The target is a DUF771 domain-containing protein from Bacillaceae.

Target sequence: MKLSLHDLPVSEQAVYTALKELPLEEKKTLWRLLQYTNKDHICLIPFPTANVAALNAKNIIVENPNYRGSGKSYYVLRNAPHLMKKLQAFAGRPNPLS

Starting nanobody binder, numbered sequentially: QVQLQESGGGLVQPGGSLRLSCAASGFTVGSYYMSWVRQAPGEGREWVSYIFPDGGEAYYADSVKGRFTIARDNVKNTLYLLMDSLKSDDTAVYYCARFPIYRRGSSKPVGTEVWGQGTQVTVSS

The two are predicted to dock like this:
């Protein structure tokens, strides 16, 4: 299955284009986070790396201010819910952003 | 019952190597973020490394990058930390930990935070 720009709402197409232009290590990082992001756009990781910080600086992910436990929680692609669902449907497949 | 048990710590000279093991029971190590965290005398806990579930990528703190390797054996249900080029600053109690994880179909994380009792690593000449 191949993700096409035209499969997305117009409001999300610019987000998809921005993701395709990410550096390779940031694409890999986002792909791993998406595998463990829930329907409410929430993920949790033990510790943010430099690639996670870069995604945060680009607003692709945003710190979850309501999380107080160990590790760090983020909202992922809240402005592109259809894109997120389509990317998550590639679970177990090569990263579609490559 | 979910449990983690570390082993493999000990006394080693600077430049030496150790392999820490973390035997897990009551859950599958491949299904969770698994991590190593250390605590030096008089200090707080410091993140060392973690590994994503499944065939997941590993991540490291800058202080250990290039010297330490986290690995997982799904057959033995065991997490490892391979430590090379050890320094006195690596002296600490090393803890294995499981972190909760979000899954796509739920609004709550799966699992709870679980820690082992720790294993002492001492790097001294």
């Amino acid at each position: 299955m191949k993700l096409s720009l035209h499969d997305l709402p117009v409001s999300e197409q610019a987000v998809y284009t921005a993701l395709k232009e990410l550096p390779l290590e940031e694409k890999k990082t986002l792909w791993r986070l998406l595998q463990y992001t829930n329907k409410d756009h929430i993920c949790l990781i033990p510790f943010p790396t430099a690639n996670v910080a870069a995604l945060n600086a680009k607003n692709i992910i945003v710190e979850n201010p309501n999380y107080r436990g160990s590790g760090k929680s983020y909202y992922v692609l809240r402005n592109a819910p259809h894109l997120m669902k389509k990317l998550q449907a590639f679970a177990g497949r090569p990263n579609p952003l490559s | 019952q979910v449990q983690l048990q570390e082993s493999g710590g000990g006394l080693v000279q600077p430049g030496g190597s150790l392999r820490l093991s973390c035997a897990a029971s009551g859950f599958t190590v491949g299904s969770y973020y698994m991590s190593w965290v250390r605590q030096a005398p008089g200090e707080g806990r410091e993140w060392v490394s973690y590994i994503f579930p499944d065939g997941g990528e590993a991540y490291y703190a800058d202080s250990v990058k290039g010297r330490f390797t986290i690995a997982r054996d799904n057959v033995k249900n065991t997490l490892y930390l391979l430590m090379d080029s050890l320094k006195s600053d690596d002296t600490a109690v090393y803890y294995c930990a499981r972190f909760p994880i979000y899954r796509r179909g739920s609004s709550k994380p799966v699992g709870t935070e679980v820690w082992g009792q720790g294993t002492q690593v001492t790097v001294s000449s």

All structures and outcomes here are computed predictions, not measurements, and real binding may differ.

## Variant 1

Is Arg104→Pro + Ser107→Thr, in the binder's CDR3, likely to strengthen binding?

Yes, the prediction improves, and this becomes the template, the design to build on. Position 104 trades hydrogen bonds to the backbone of target Lys39 and Gln88 for packing against Gln35. Thr107 gains a backbone hydrogen bond to target Asn38 and rests on Lys39. Proline may help by stiffening the loop.

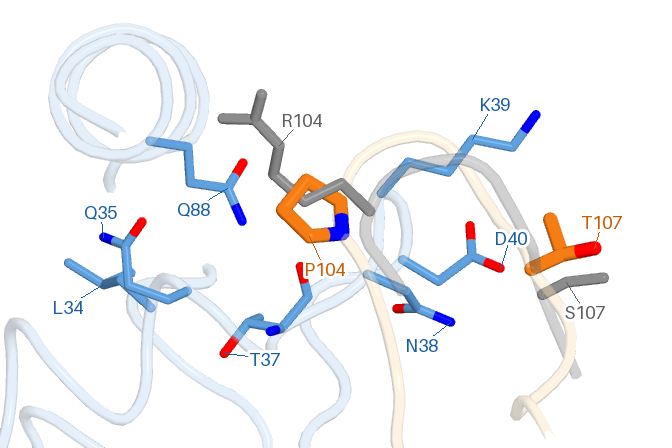
Arg104→Pro + Ser107→Thr near target Gln35, Asn38 and Lys39, with old side chains gray, new ones orange and target residues blue. Throughout, dashed lines are the polar contacts of just the one model drawn; the text counts only contacts that most of the models share.

## Variant 2

Does Tyr33→Arg + Ser106→Asp + Thr107→Ser improve predicted binding?

No, it is a large regression. In CDR1, Arg33 keeps the hydrogen bond to target Leu44's backbone but loses Ile45, while Asp106 loses the bond to target Asn38. A charge probably suits the nonpolar patch around Ile45 poorly.

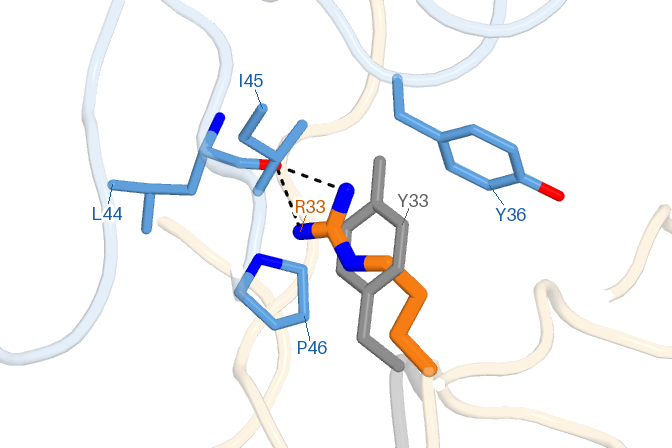
Tyr33→Arg beside target Leu44, Ile45 and Pro46.

## Variant 3

True or false: Phe52→Gln + Tyr59→Lys, in CDR2, would boost predicted affinity.

False; it stays about level, and the template stands. Gln52 gives up the ring's packing on target Arg32 and Tyr36, while Lys59 still meets target Thr49. New contacts from binder Phe99 may compensate.

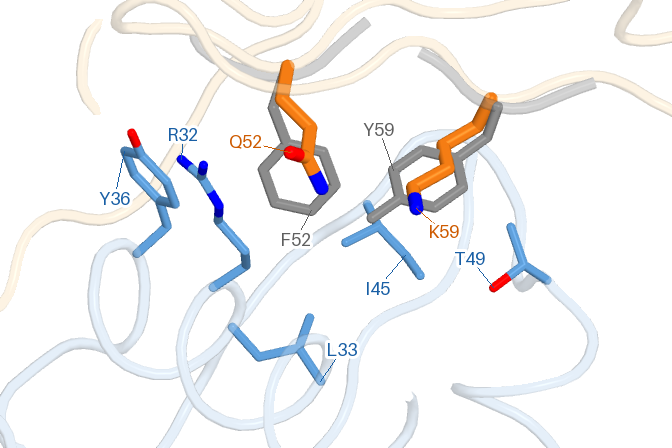
Phe52→Gln + Tyr59→Lys near target Arg32, Tyr36 and Thr49.

## Variant 4

Does Tyr33→Phe + Arg103→Gln + Ser106→Thr strengthen or weaken the modelled complex?

It strengthens it, giving a new template. Lacking a hydroxyl, Phe33 loses the bond to target Leu44 but adds Tyr36 to its packing on Ile45 and Pro46. In CDR3, Gln103 leaves target Tyr36, and Thr106's backbone bond moves from target Asn38 to the Lys39 backbone. No single replacement can take the credit.

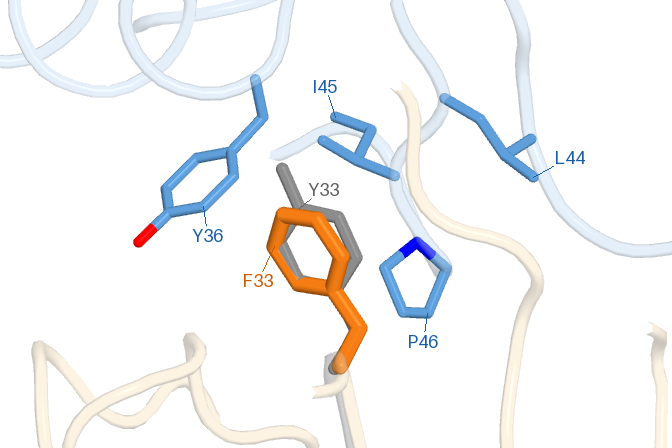
Tyr33→Phe among target Tyr36, Leu44, Ile45 and Pro46.

## Variant 5

Is Pro53→Tyr + Asp54→Tyr, in CDR2, likely to strengthen binding?

No, it is predicted to weaken it greatly. Both tyrosines touch target Tyr36, but Asp54's salt bridge to target Arg32 gives way to a backbone hydrogen bond, and binder Ile101 loses Tyr36. Extra bulk seems a poor substitute for charge and rigidity.

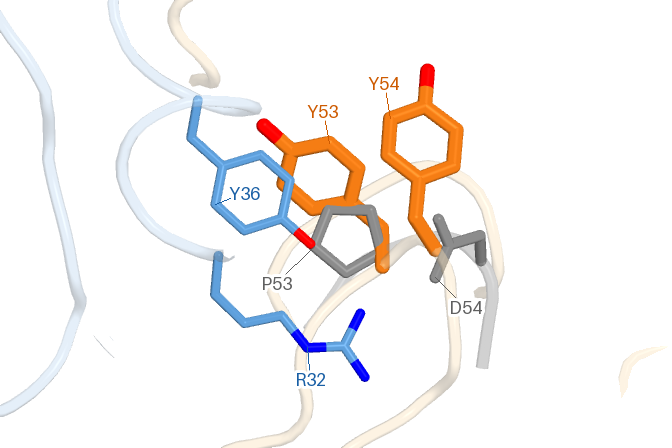
Pro53→Tyr + Asp54→Tyr beside target Arg32 and Tyr36.

## Variant 6

Does Glu57→Asp + Gln103→Arg represent an improvement?

No; predicted binding is about the same, so neither replacement is kept. In CDR2, Asp57 turns a glancing contact with target Arg32 into a salt bridge, and Arg103 regains target Tyr36. These added contacts do not explain the flat result.

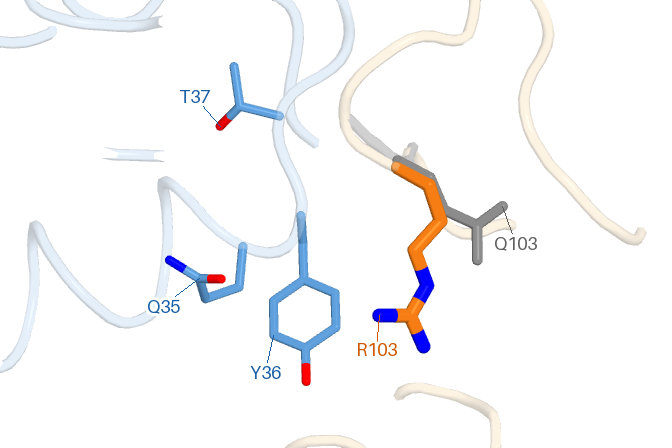
Gln103→Arg near target Gln35, Tyr36 and Thr37.

## Variant 7

True or false: Ile101→Val + Gln103→Arg would raise predicted affinity.

True, it goes up, and this becomes the template. In CDR3, the smaller Val101 still touches target Tyr36 and Arg103 returns to it, while binder Pro53 gains a backbone hydrogen bond to that tyrosine. Since the neutral variant 6 also carries Arg103, valine may be easing the fit, though it is never tested alone.

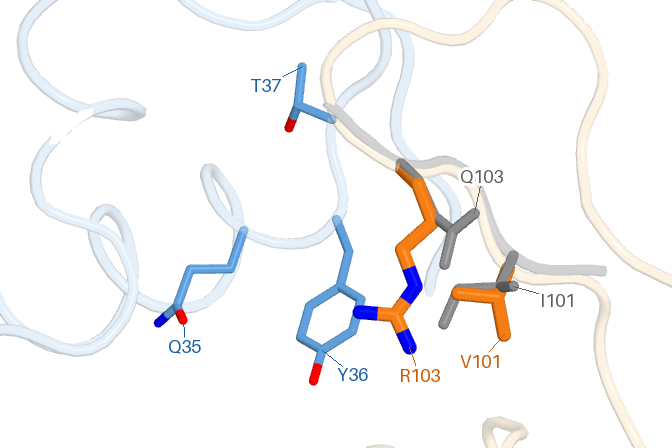
Ile101→Val + Gln103→Arg around target Tyr36.

## Variant 8

Does Tyr102→Gly + Gly105→Glu, in CDR3, strengthen or weaken the complex?

It is expected to weaken it. Tyr102 lies against target Asn38, Ile42, Cys43 and Leu44, a surface glycine cannot cover. Position 105 only grazes target Lys39 either way, so the missing ring is the likelier cause.

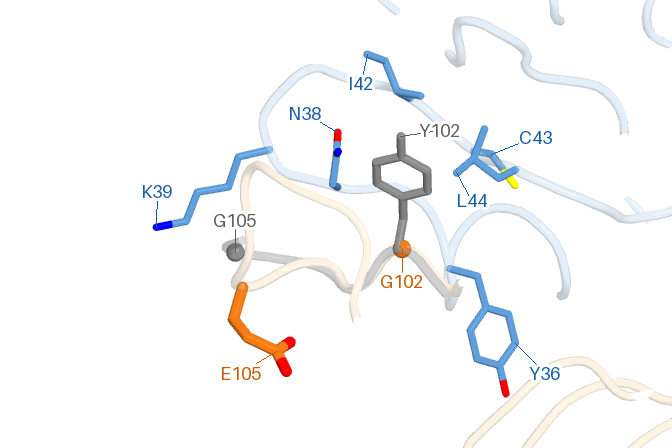
Tyr102→Gly + Gly105→Glu near target Asn38, Lys39, Ile42 and Leu44.

## Variant 9

Is Pro104→Arg + Thr106→Ser likely to tighten binding?

No, predicted binding weakens. Arg104 bonds to the backbone of target Gln88 but loses Gln35, and Ser106's backbone bond shifts from target Lys39 to Asn38. Both new residues allow more backbone motion, which may loosen the loop.

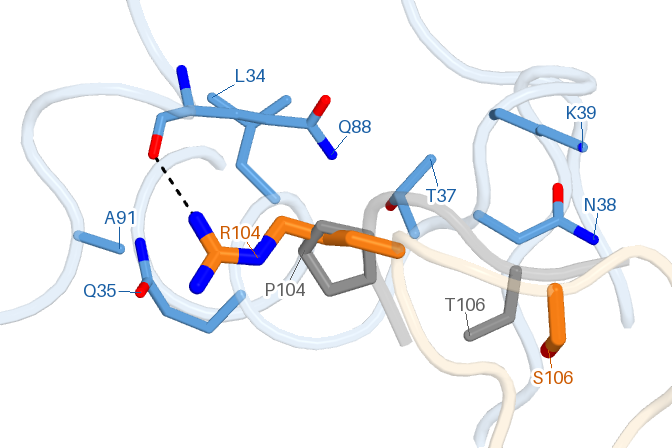
Pro104→Arg + Thr106→Ser near target Gln35, Asn38, Lys39 and Gln88.

## Variant 10

Does Lys108→Ser + Val110→Ile improve binding?

No; computed binding is neither better nor worse, and the template stays. Neither CDR3 position makes lasting contact with the target before or after, which probably explains the tolerance.

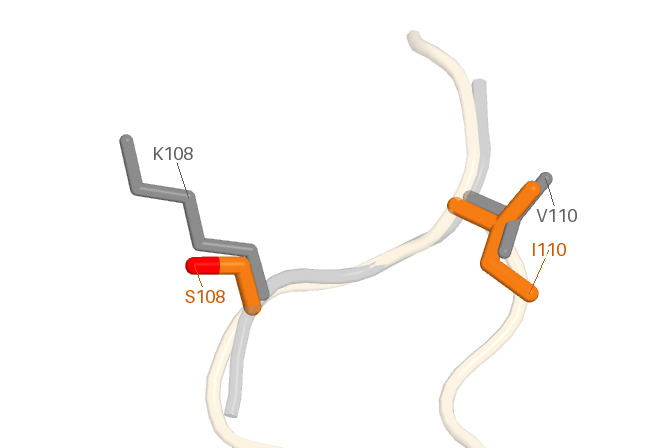
Lys108→Ser + Val110→Ile, with no target residue near enough to draw.

## Variant 11

True or false: Pro100→Val + Pro104→Asn would boost predicted affinity.

False; it falls sharply. Val100 keeps contact with target Leu44, but Asn104 loses proline's packing on target Gln35 and Gln88, and binder Thr106 loses its bond to target Lys39. Removing two prolines may cost CDR3 its shape.

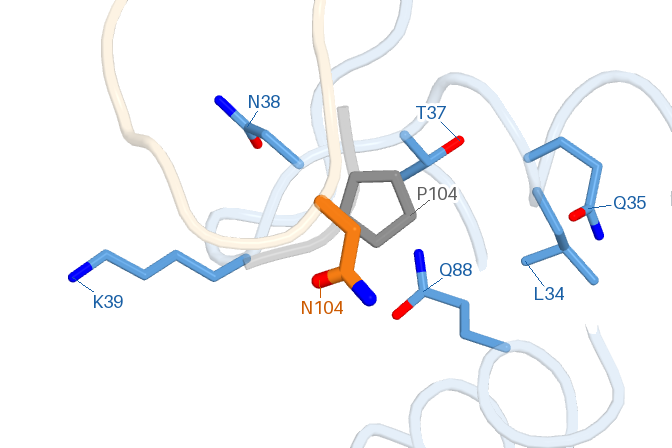
Pro104→Asn near target Gln35, Lys39 and Gln88.

## Variant 12

Does Thr107→Tyr + Glu113→Ser, in CDR3, strengthen or weaken the modelled complex?

It does neither appreciably, so the template is unchanged. Tyr107 keeps the backbone bond to target Asn38 and adds packing on Lys39 and Asp40. Ser113 loses glutamate's hydrogen bonds to target Ser70. The gain and loss may cancel.

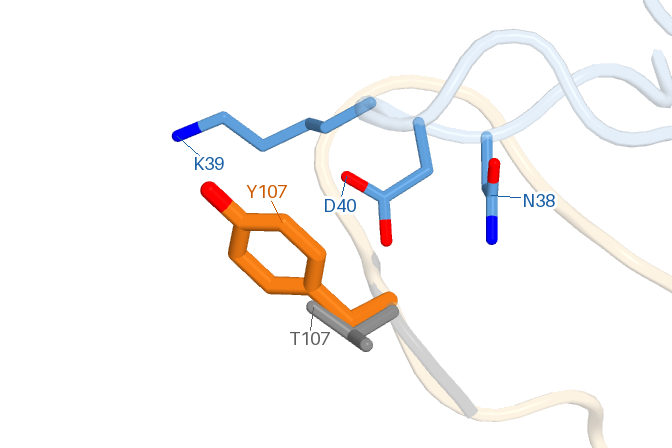
Thr107→Tyr beside target Asn38, Lys39 and Asp40.

## Variant 13

Is Tyr50→Ile + Arg103→Val likely to strengthen binding?

No, much weaker binding is predicted. In CDR2, Tyr50 lies against target Pro46 and Phe47 and bonds to the Phe47 backbone, whereas isoleucine keeps only Pro46. Val103 loses target Tyr36, and the hydrogen bonds from binder Pro53 and Asp54 to that tyrosine also vanish. Disturbing two patches may explain the large drop.

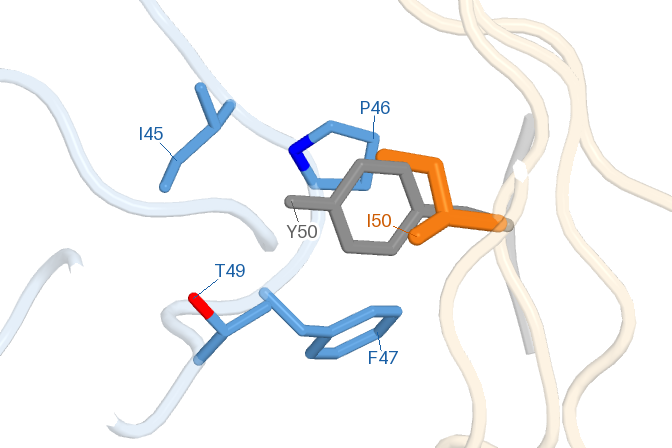
Tyr50→Ile beside target Pro46 and Phe47.

## Variant 14

Does Phe33→Asp + Thr106→Ser represent an improvement?

No, it is a large predicted regression. Asp33 loses the ring's packing on target Tyr36, Ile45 and Pro46, while Ser106 keeps the backbone bond to target Lys39. A short, charged side chain in a nonpolar patch is the likelier problem.

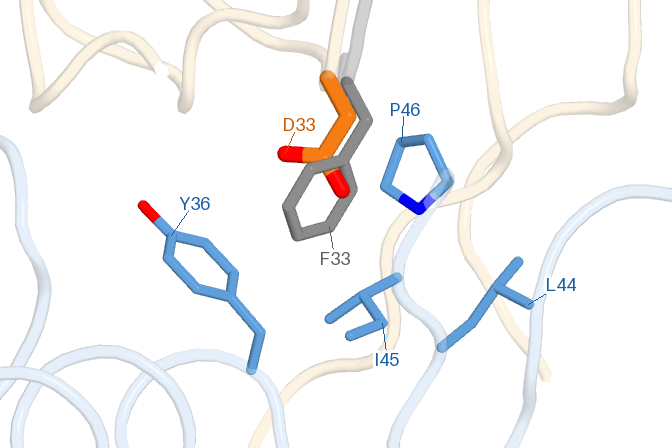
Phe33→Asp among target Tyr36, Ile45 and Pro46.

## Variant 15

True or false: Tyr50→Ala + Tyr102→Asn would increase predicted affinity.

False; it goes down. Ala50 loses target Phe47. Asn102 still touches target Asn38 and Leu44, but swaps packing on Ile42 and Cys43 for a hydrogen bond to the Ile42 backbone. That bond and extra packing by binder Phe99 apparently cannot make up for two rings.

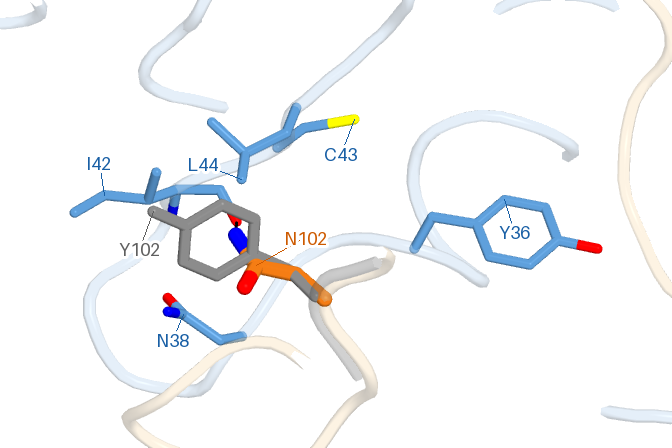
Tyr102→Asn near target Asn38, Ile42, Cys43 and Leu44.

## Variant 16

Does Phe33→Tyr + Pro104→Arg strengthen or weaken the complex?

It weakens it in the prediction. Tyr33 regains the bond to target Leu44 but leaves Tyr36. Arg104 bonds to target Gln35, Lys39 and Gln88, while binder Thr106 switches from target Lys39 to Asn38 and binder Thr107 loses its Asn38 bond. Added hydrogen bonds need not outweigh lost packing and rigidity.

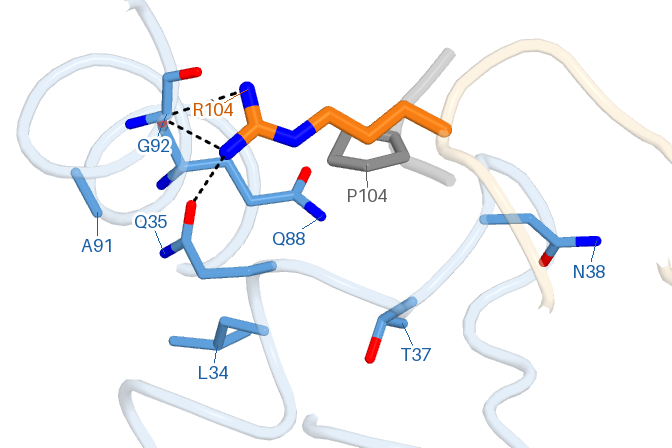
Pro104→Arg near target Gln35 and Gln88.

## What the predictions favor

Variant 7 is the best overall, with far better predicted binding than the start. It carries Tyr33→Phe + Ile101→Val + Arg104→Pro + Ser106→Thr + Ser107→Thr.

Final sequence: QVQLQESGGGLVQPGGSLRLSCAASGFTVGSYFMSWVRQAPGEGREWVSYIFPDGGEAYYADSVKGRFTIARDNVKNTLYLLMDSLKSDDTAVYYCARFPVYRPGTTKPVGTEVWGQGTQVTVSS

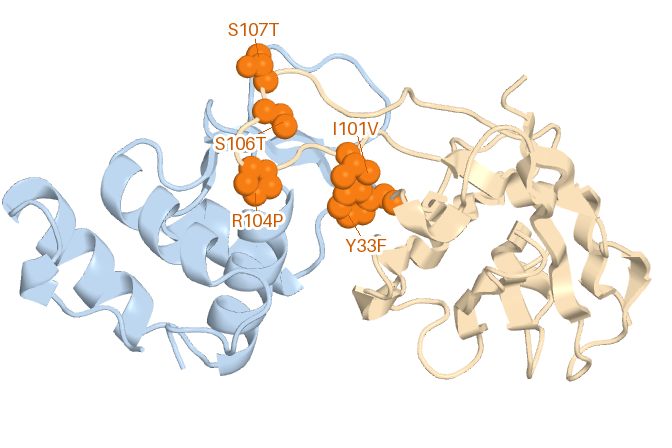
The final complex, target pale blue and binder pale orange, with side chains that differ from the start as orange spheres.

Because replacements come in groups, preferences at single positions are inferences. The predictions favor binder aromatics along target residues 42 to 47: Phe33 on Ile45 and Pro46, Tyr50 on Pro46 and Phe47, and Tyr102 on Ile42 to Leu44. Around target Tyr36 they favor the binder's compact Pro53 and Val101, with Asp54 as a hydrogen-bond partner and the long Arg103 alongside.

In CDR3 they favor prolines at 100 and 104 and threonines at 106 and 107, whose backbones bond to target Lys39 and Asn38. Binder positions 108 and 110 appear tolerant. The changes to avoid are charge at 33, smaller side chains at 50 and 102, paired bulky rings at 53 and 54, and giving up the loop's prolines, even for extra hydrogen bonds.